User: The target is a DUF6291 domain-containing protein from Bacillota, or possibly one domain of it: MNRKKSFILYHDYRQHLELLSDEEKGKLLMALFEYSEDGVIPDFDGMLKMAFSFIKAQIDRDAAKYAAVCEKNRENIQRRWKKEDAEA

The starting minibinder is: QHLYYYLVTMESKDGKLSHQFLVRHSDPKAAELLAAMFRSAAKRAGEADLSDEEFDAFAADMQAIVDEFSEN

Predicted starting complex, target first:
Amino acid sequence: MNRKKSFILYHDYRQHLELLSDEEKGKLLMALFEYSEDGVIPDFDGMLKMAFSFIKAQIDRDAAKYAAVCEKNRENIQRRWKKEDAEA
Amino acid sequence: QHLYYYLVTMESKDGKLSHQFLVRHSDPKAAELLAAMFRSAAKRAGEADLSDEEFDAFAADMQAIVDEFSEN
């Protein structure tokens, strides 16, 4: 099972996060780790929930893209193996 | 009550696909945050090498956020 060990924070998030307090920024960052690692959804509201929901959607899209690449690589390796076995 | 309205257009890299999102909210800071996040995401989607299916899925995700946070 190929699990992604990271998530991307895009530079354009910086200007959006500046609308949050330092406390809210800290809560958001940790919630994003917990979500990416364990699927934990925080009990947020207001602007903090908006920011989390937006970034979560991108994390999910990036994770799906990564999983698709991993699946493609696995298929390529298996195809090579089958070809090599047939030639042996 | 006073509502703040923002229209955000997202176009695919080749220009074949386009989606529009109407962001509205009574709190000007919330409206500003939503609009800013949507403009940034729209720009990123238009610069990315996305298939038509990936682009439409991205738009569906953005529409879901509009539906949750934008006020009627």

Where do they meet?

Reply: Two binder helices lie against a mostly helical site. There the target offers nonpolar Leu19, Met47, Met50 and Phe54, along with polar or charged Asp12, His16, Lys49, Gln58 and Arg61. All structures and binding effects here are computed, not measured.

User: Does the binder's R44K variant bind more tightly than the starting design?

Reply: No, predicted binding is essentially unchanged, so the start remains the current lead. Arginine touches the target's Tyr10, forms a salt bridge with Asp12 and hydrogen-bonds to Gln58. Lysine only rests against Gln58, while binder Met62 gains contact with target Phe54. Arginine's polar contacts therefore seem dispensable here.

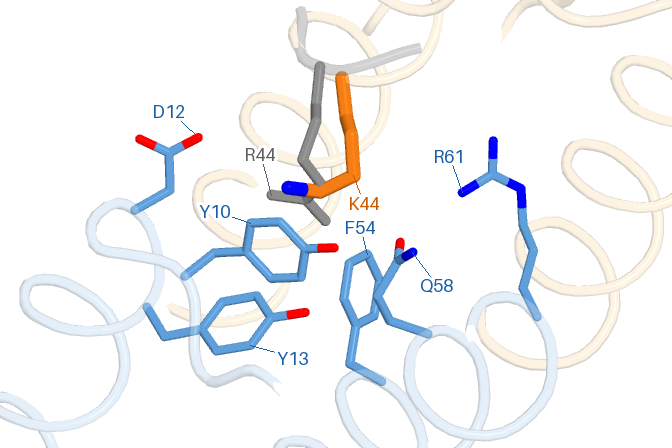
R44K is shown near target Tyr10, Asp12 and Gln58, with the old side chain gray, the new one orange and target residues blue. Only one of the repeated predictions is pictured each time, with dashes for its possible hydrogen bonds; the text follows the consensus of the predictions, so the two can differ.

User: Does M37Y with E68D improve binding over the current lead?

Reply: No, predicted binding declines, and the pair is dropped. Binder Met37 lies against target His16, Met50 and Phe54, and binder Glu68 pairs with target Lys49. The variant cannot be placed reliably, so its contacts are unknown. Tyrosine may crowd the site, or the shorter aspartate may fall short of its partner.

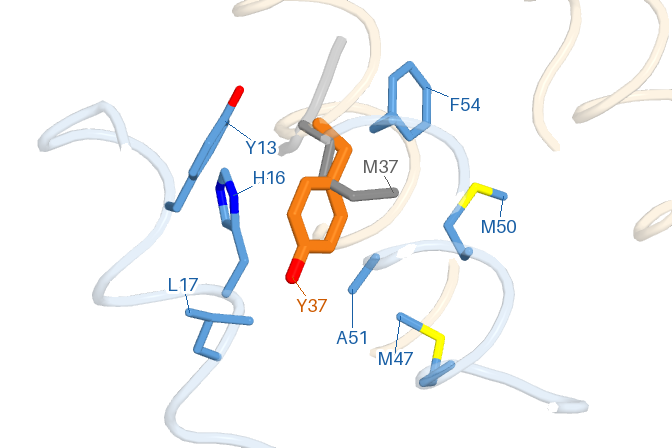
M37Y is shown among target His16, Met50 and Phe54.

User: Is the F58H variant worse at binding?

Reply: No, it is predicted to be better and becomes the current lead. Like phenylalanine, histidine lies against target Arg61, but its smaller, polar ring adds a hydrogen bond to it, which may help.

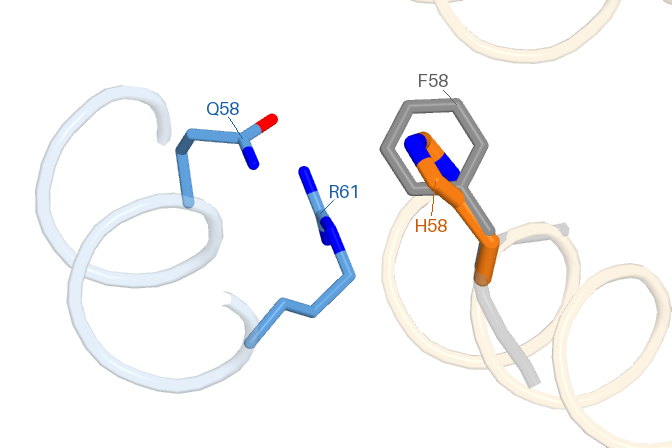
F58H is shown beside target Gln58 and Arg61.

User: Does adding R44L and E68R make binding tighter?

Reply: No, computed binding is weaker, and neither is kept. Leucine touches target Tyr10, Tyr13 and Gln58 but loses the salt bridge to Asp12, which binder Lys43 takes up. Binder Arg68 puts a positive charge beside target Lys49, where glutamate offered a salt bridge, and binder Asp61 loses its bridge to target Arg61. Repulsion is a plausible cause, though the two mutations' effects cannot be separated.

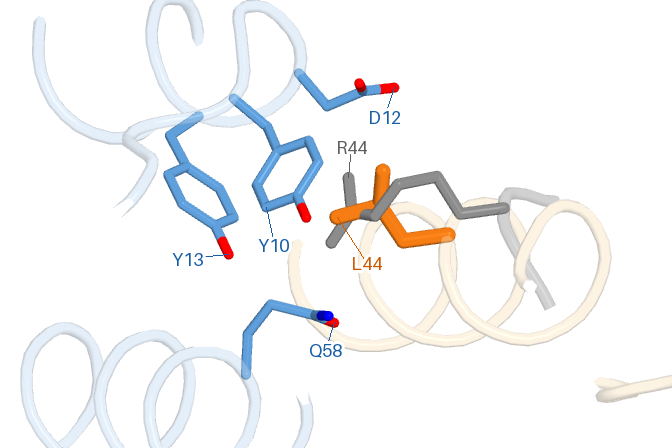
R44L is shown with target Tyr10, Asp12, Tyr13 and Gln58.

User: Does S40Y improve binding?

Reply: No, predicted binding declines sharply, so serine stays. Binder Ser40 sits against target Asp12 and hydrogen-bonds to target His16. With tyrosine, no dependable bound arrangement emerges, perhaps because the ring needs too much room.

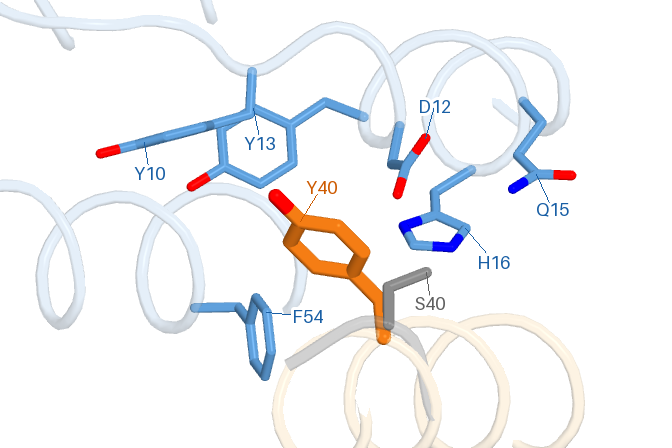
S40Y is shown near target Asp12, Gln15 and His16.

User: Is S40K worse than the current lead?

Reply: Yes, it is predicted to be far worse and is discarded. Lysine could in principle pair with target Asp12, but this variant also lacks a reliable placement. Both replacements suggest that the position needs serine's small size, its hydrogen bond to target His16, or both.

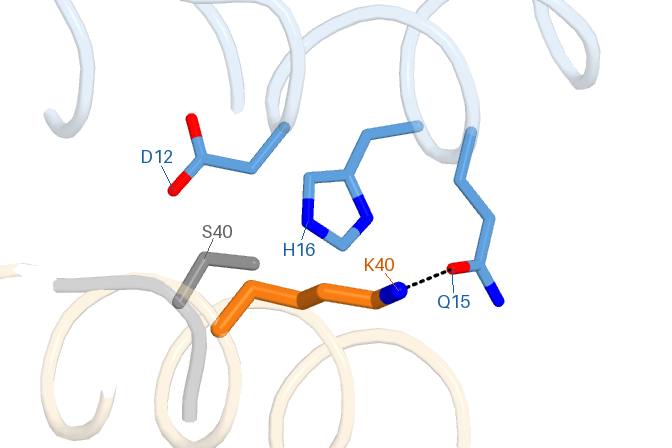
S40K is shown beside target Asp12, Gln15 and His16.

User: Does the H58L variant bind more tightly?

Reply: Yes, it is expected to bind more tightly, and it becomes the current lead. Leucine gives up histidine's hydrogen bond and only grazes target Arg61, while binder Asp61 settles against target Ala57 and Arg61. That hydrogen bond appears unnecessary, and the gain may come from the neighboring packing.

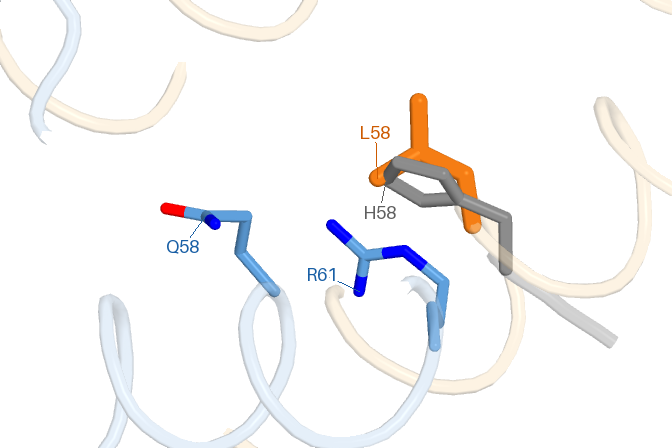
H58L is shown with target Gln58 and Arg61.

User: Does A30E improve on that?

Reply: No, predicted binding is on a par, so alanine stays. Alanine touches target Met50, and glutamate extends that contact to Gly46 and Met47. However, the backbone hydrogen bond from binder Ala36 to target His16 disappears, possibly offsetting the added contact.

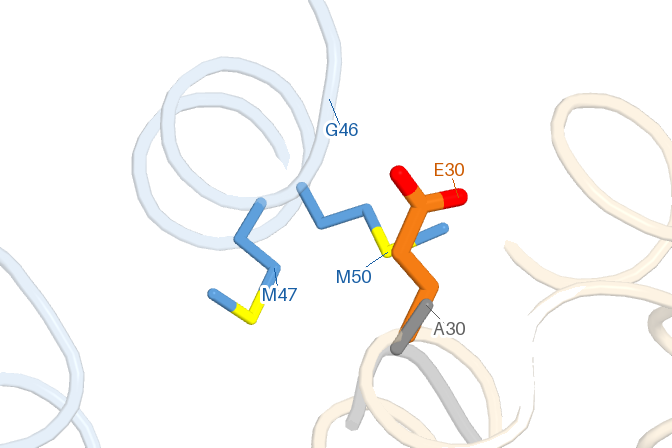
A30E is shown near target Gly46, Met47 and Met50.

User: Is the variant with E32D and L33A worse at binding?

Reply: Yes, it is computed to be much worse and is set aside. Binder Leu33 spans target His16, Leu19, Met47 and Met50, whereas alanine reaches only Met47. Shortening binder Glu32 also removes its contact with target Leu19. Lost nonpolar packing is a likely cause, but either mutation could contribute.

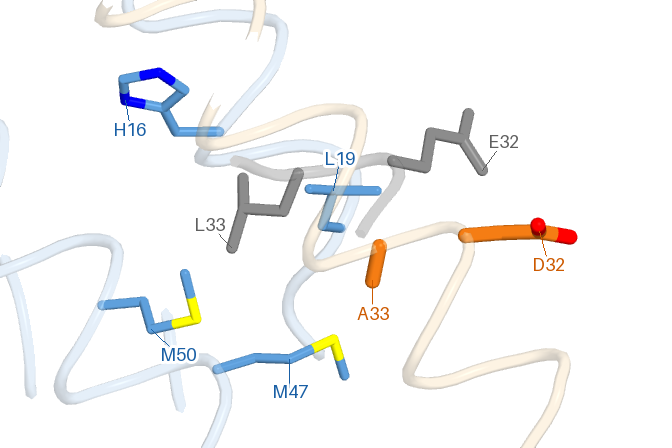
L33A and E32D are shown with target His16, Leu19, Met47 and Met50.

User: Does the F38K variant bind more tightly than the current lead?

Reply: No, it is predicted to bind far more weakly and is not kept. Phenylalanine rests on target Phe54, whereas lysine makes no lasting target contact, and binder Ala41 also loses touch with Phe54. A charge probably suits this nonpolar surface poorly.

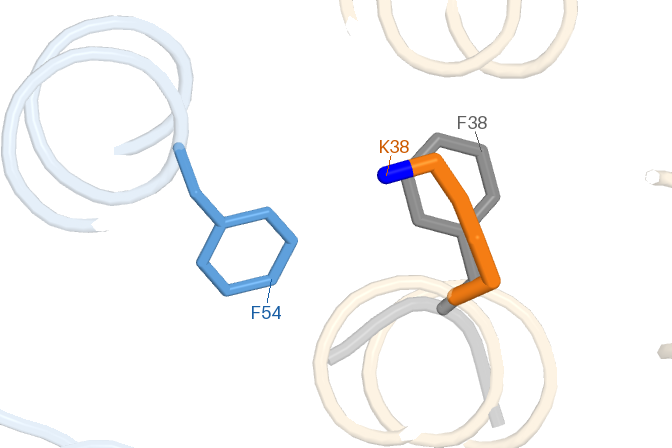
F38K is shown beside target Phe54.

User: Does L33V alone improve binding?

Reply: No, predicted binding declines greatly, and the current lead stands. Of leucine's target partners, valine keeps only Leu19, and binder Lys29 and Ala30 lose touch with target Met47 and Met50, respectively. Valine is nonpolar but shorter, and less at home in a helix, so hydrophobicity alone seems insufficient.

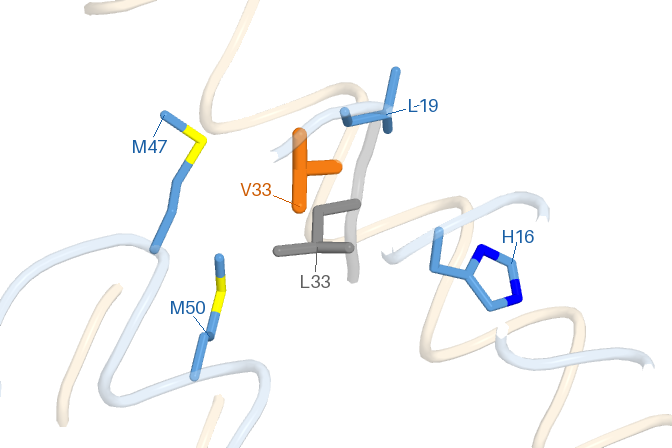
L33V is shown among target His16, Leu19, Met47 and Met50.

User: Is the variant with L33S and E68R worse at binding?

Reply: Yes, modelled binding is far worse, and both are dropped. The variant's position on the target is too uncertain to assign contacts. Small, polar serine probably cannot replace leucine's packing, and arginine cannot reproduce glutamate's salt bridge with target Lys49.

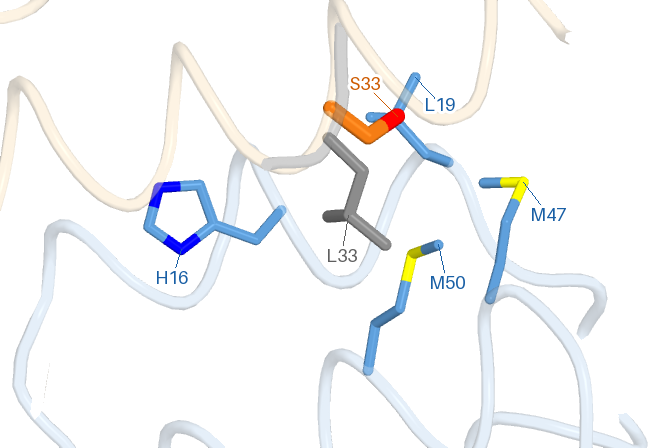
L33S is laid onto the earlier design's pose, near target His16, Leu19, Met47 and Met50.

User: Does F69W give tighter binding than the current lead?

Reply: No, predicted binding is far weaker, so phenylalanine stays. Binder Phe69 contacts target Lys49, Met50 and Ser53, while tryptophan retains only Met50. The salt bridge from binder Glu54 to target Lys65 also goes. The larger ring may fit poorly and shift the second helix.

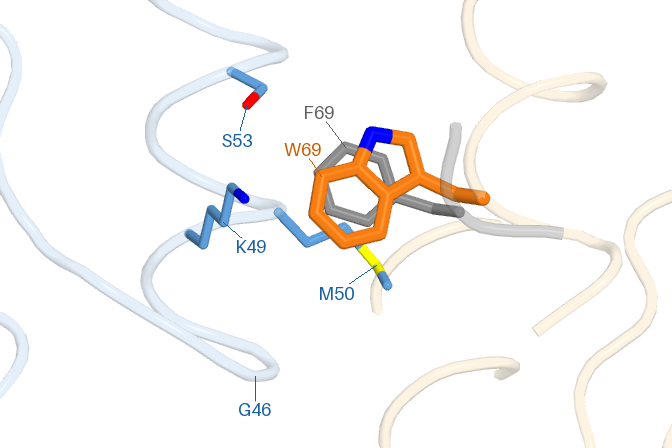
F69W is shown beside target Lys49, Met50 and Ser53.

User: Does L33Y with I65M improve binding?

Reply: No, computed binding declines steeply, and neither is kept. Tyrosine retains leucine's partners, adds target Leu20 and Ala51, and hydrogen-bonds to target His16, which loses its bond to the backbone of binder Ala36. Methionine, like isoleucine, touches target Phe54. These contacts do not readily explain so large a drop, though burying a hydroxyl or introducing a flexible methionine could be costly.

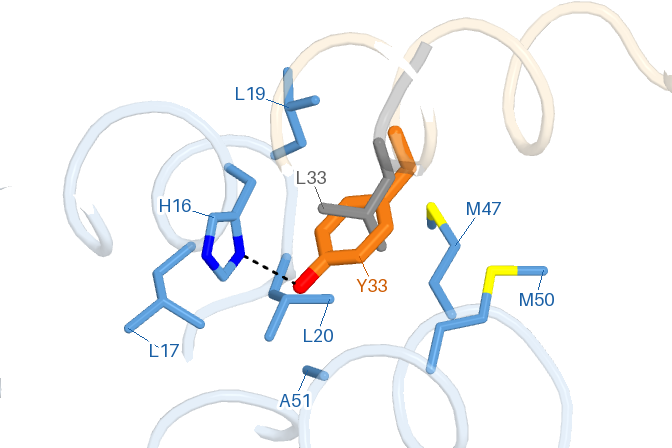
L33Y is shown with target His16, Leu19, Leu20, Met47, Met50 and Ala51.

User: Is the variant with F38A and L58V worse at binding?

Reply: No, it is predicted to be better, and both mutations enter the current lead. Alanine still touches target Phe54, and valine rests against target Arg61, which leucine only grazed. Nearby packing rearranges, with binder Leu34 gaining contact with target Phe54 as binder Ala41 largely loses it. Smaller side chains may let the helices seat better, but neither mutation can be credited alone.

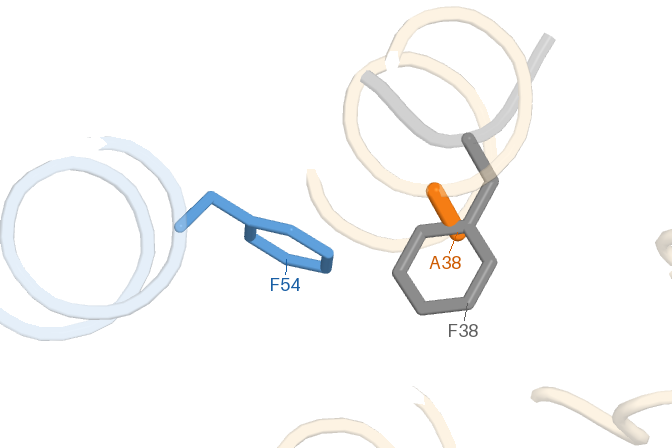
F38A is shown beside target Phe54.

User: Does the A41T variant bind more tightly?

Reply: No, predicted binding is essentially unchanged, so alanine stays. Alanine only brushes target Phe54, and threonine has similarly slight contact with target Phe54 and Arg61. Some contacts shift elsewhere, but this position seems peripheral in the current lead.

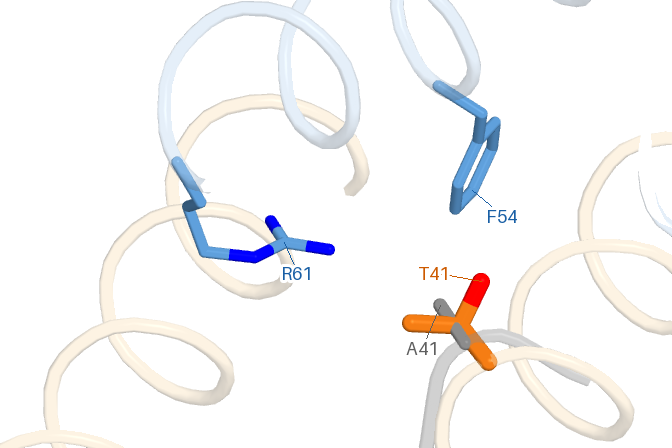
A41T is shown near target Phe54 and Arg61.

User: Does L33F with M62I improve binding?

Reply: Yes, predicted binding improves, and both are kept. Phenylalanine retains leucine's contacts with target His16, Leu19, Met47 and Met50 and adds Ala51. Binder Ile62 loses methionine's contact with target Phe54, while binder Asp61 gains target Ala57. A ring without tyrosine's hydroxyl may suit this largely nonpolar patch, although its effect is not isolated from M62I.

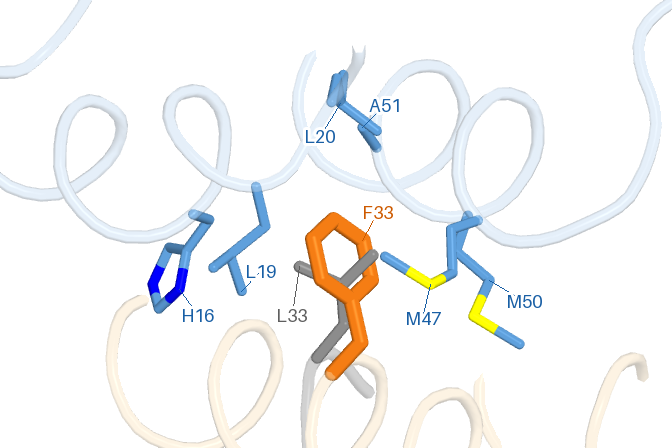
L33F is shown among target His16, Leu19, Met47, Met50 and Ala51.

User: Which design is best overall?

Reply: The one carrying L33F, F38A, F58V and M62I, which is predicted to bind far better than the start: QHLYYYLVTMESKDGKLSHQFLVRHSDPKAAEFLAAMARSAAKRAGEADLSDEEFDAVAADIQAIVDEFSEN

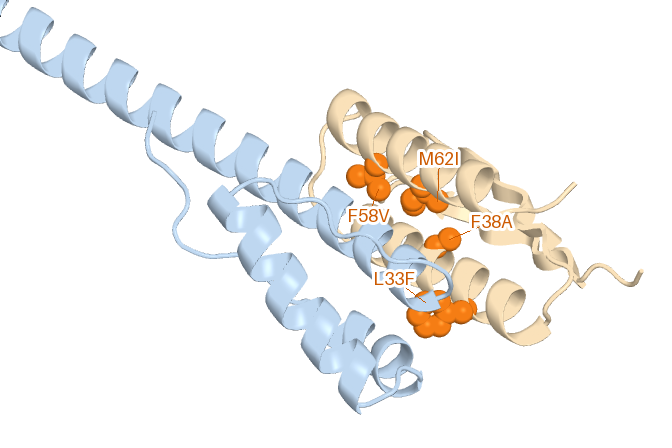
The final complex has the target in pale blue, the binder in pale orange and side chains that differ from the start as orange spheres.

User: What does this target want from a binder?

Reply: The predictions favor nonpolar packing flanked by matched polar contacts. On the binder's first helix, that means leucine or phenylalanine at 33 for the target's Leu19, Met47 and Met50 patch, methionine at 37 and a nonpolar residue at 38 against target Phe54, and serine at 40 beside target His16. On the second, they favor an aliphatic residue at 58, Ile65 and Phe69 for packing, and acidic Asp61 and Glu68 opposite target Arg61 and Lys49. They disfavor short side chains at binder position 33, lysine at 38, bulk at 40, tryptophan at 69 and probably positive charge at 68.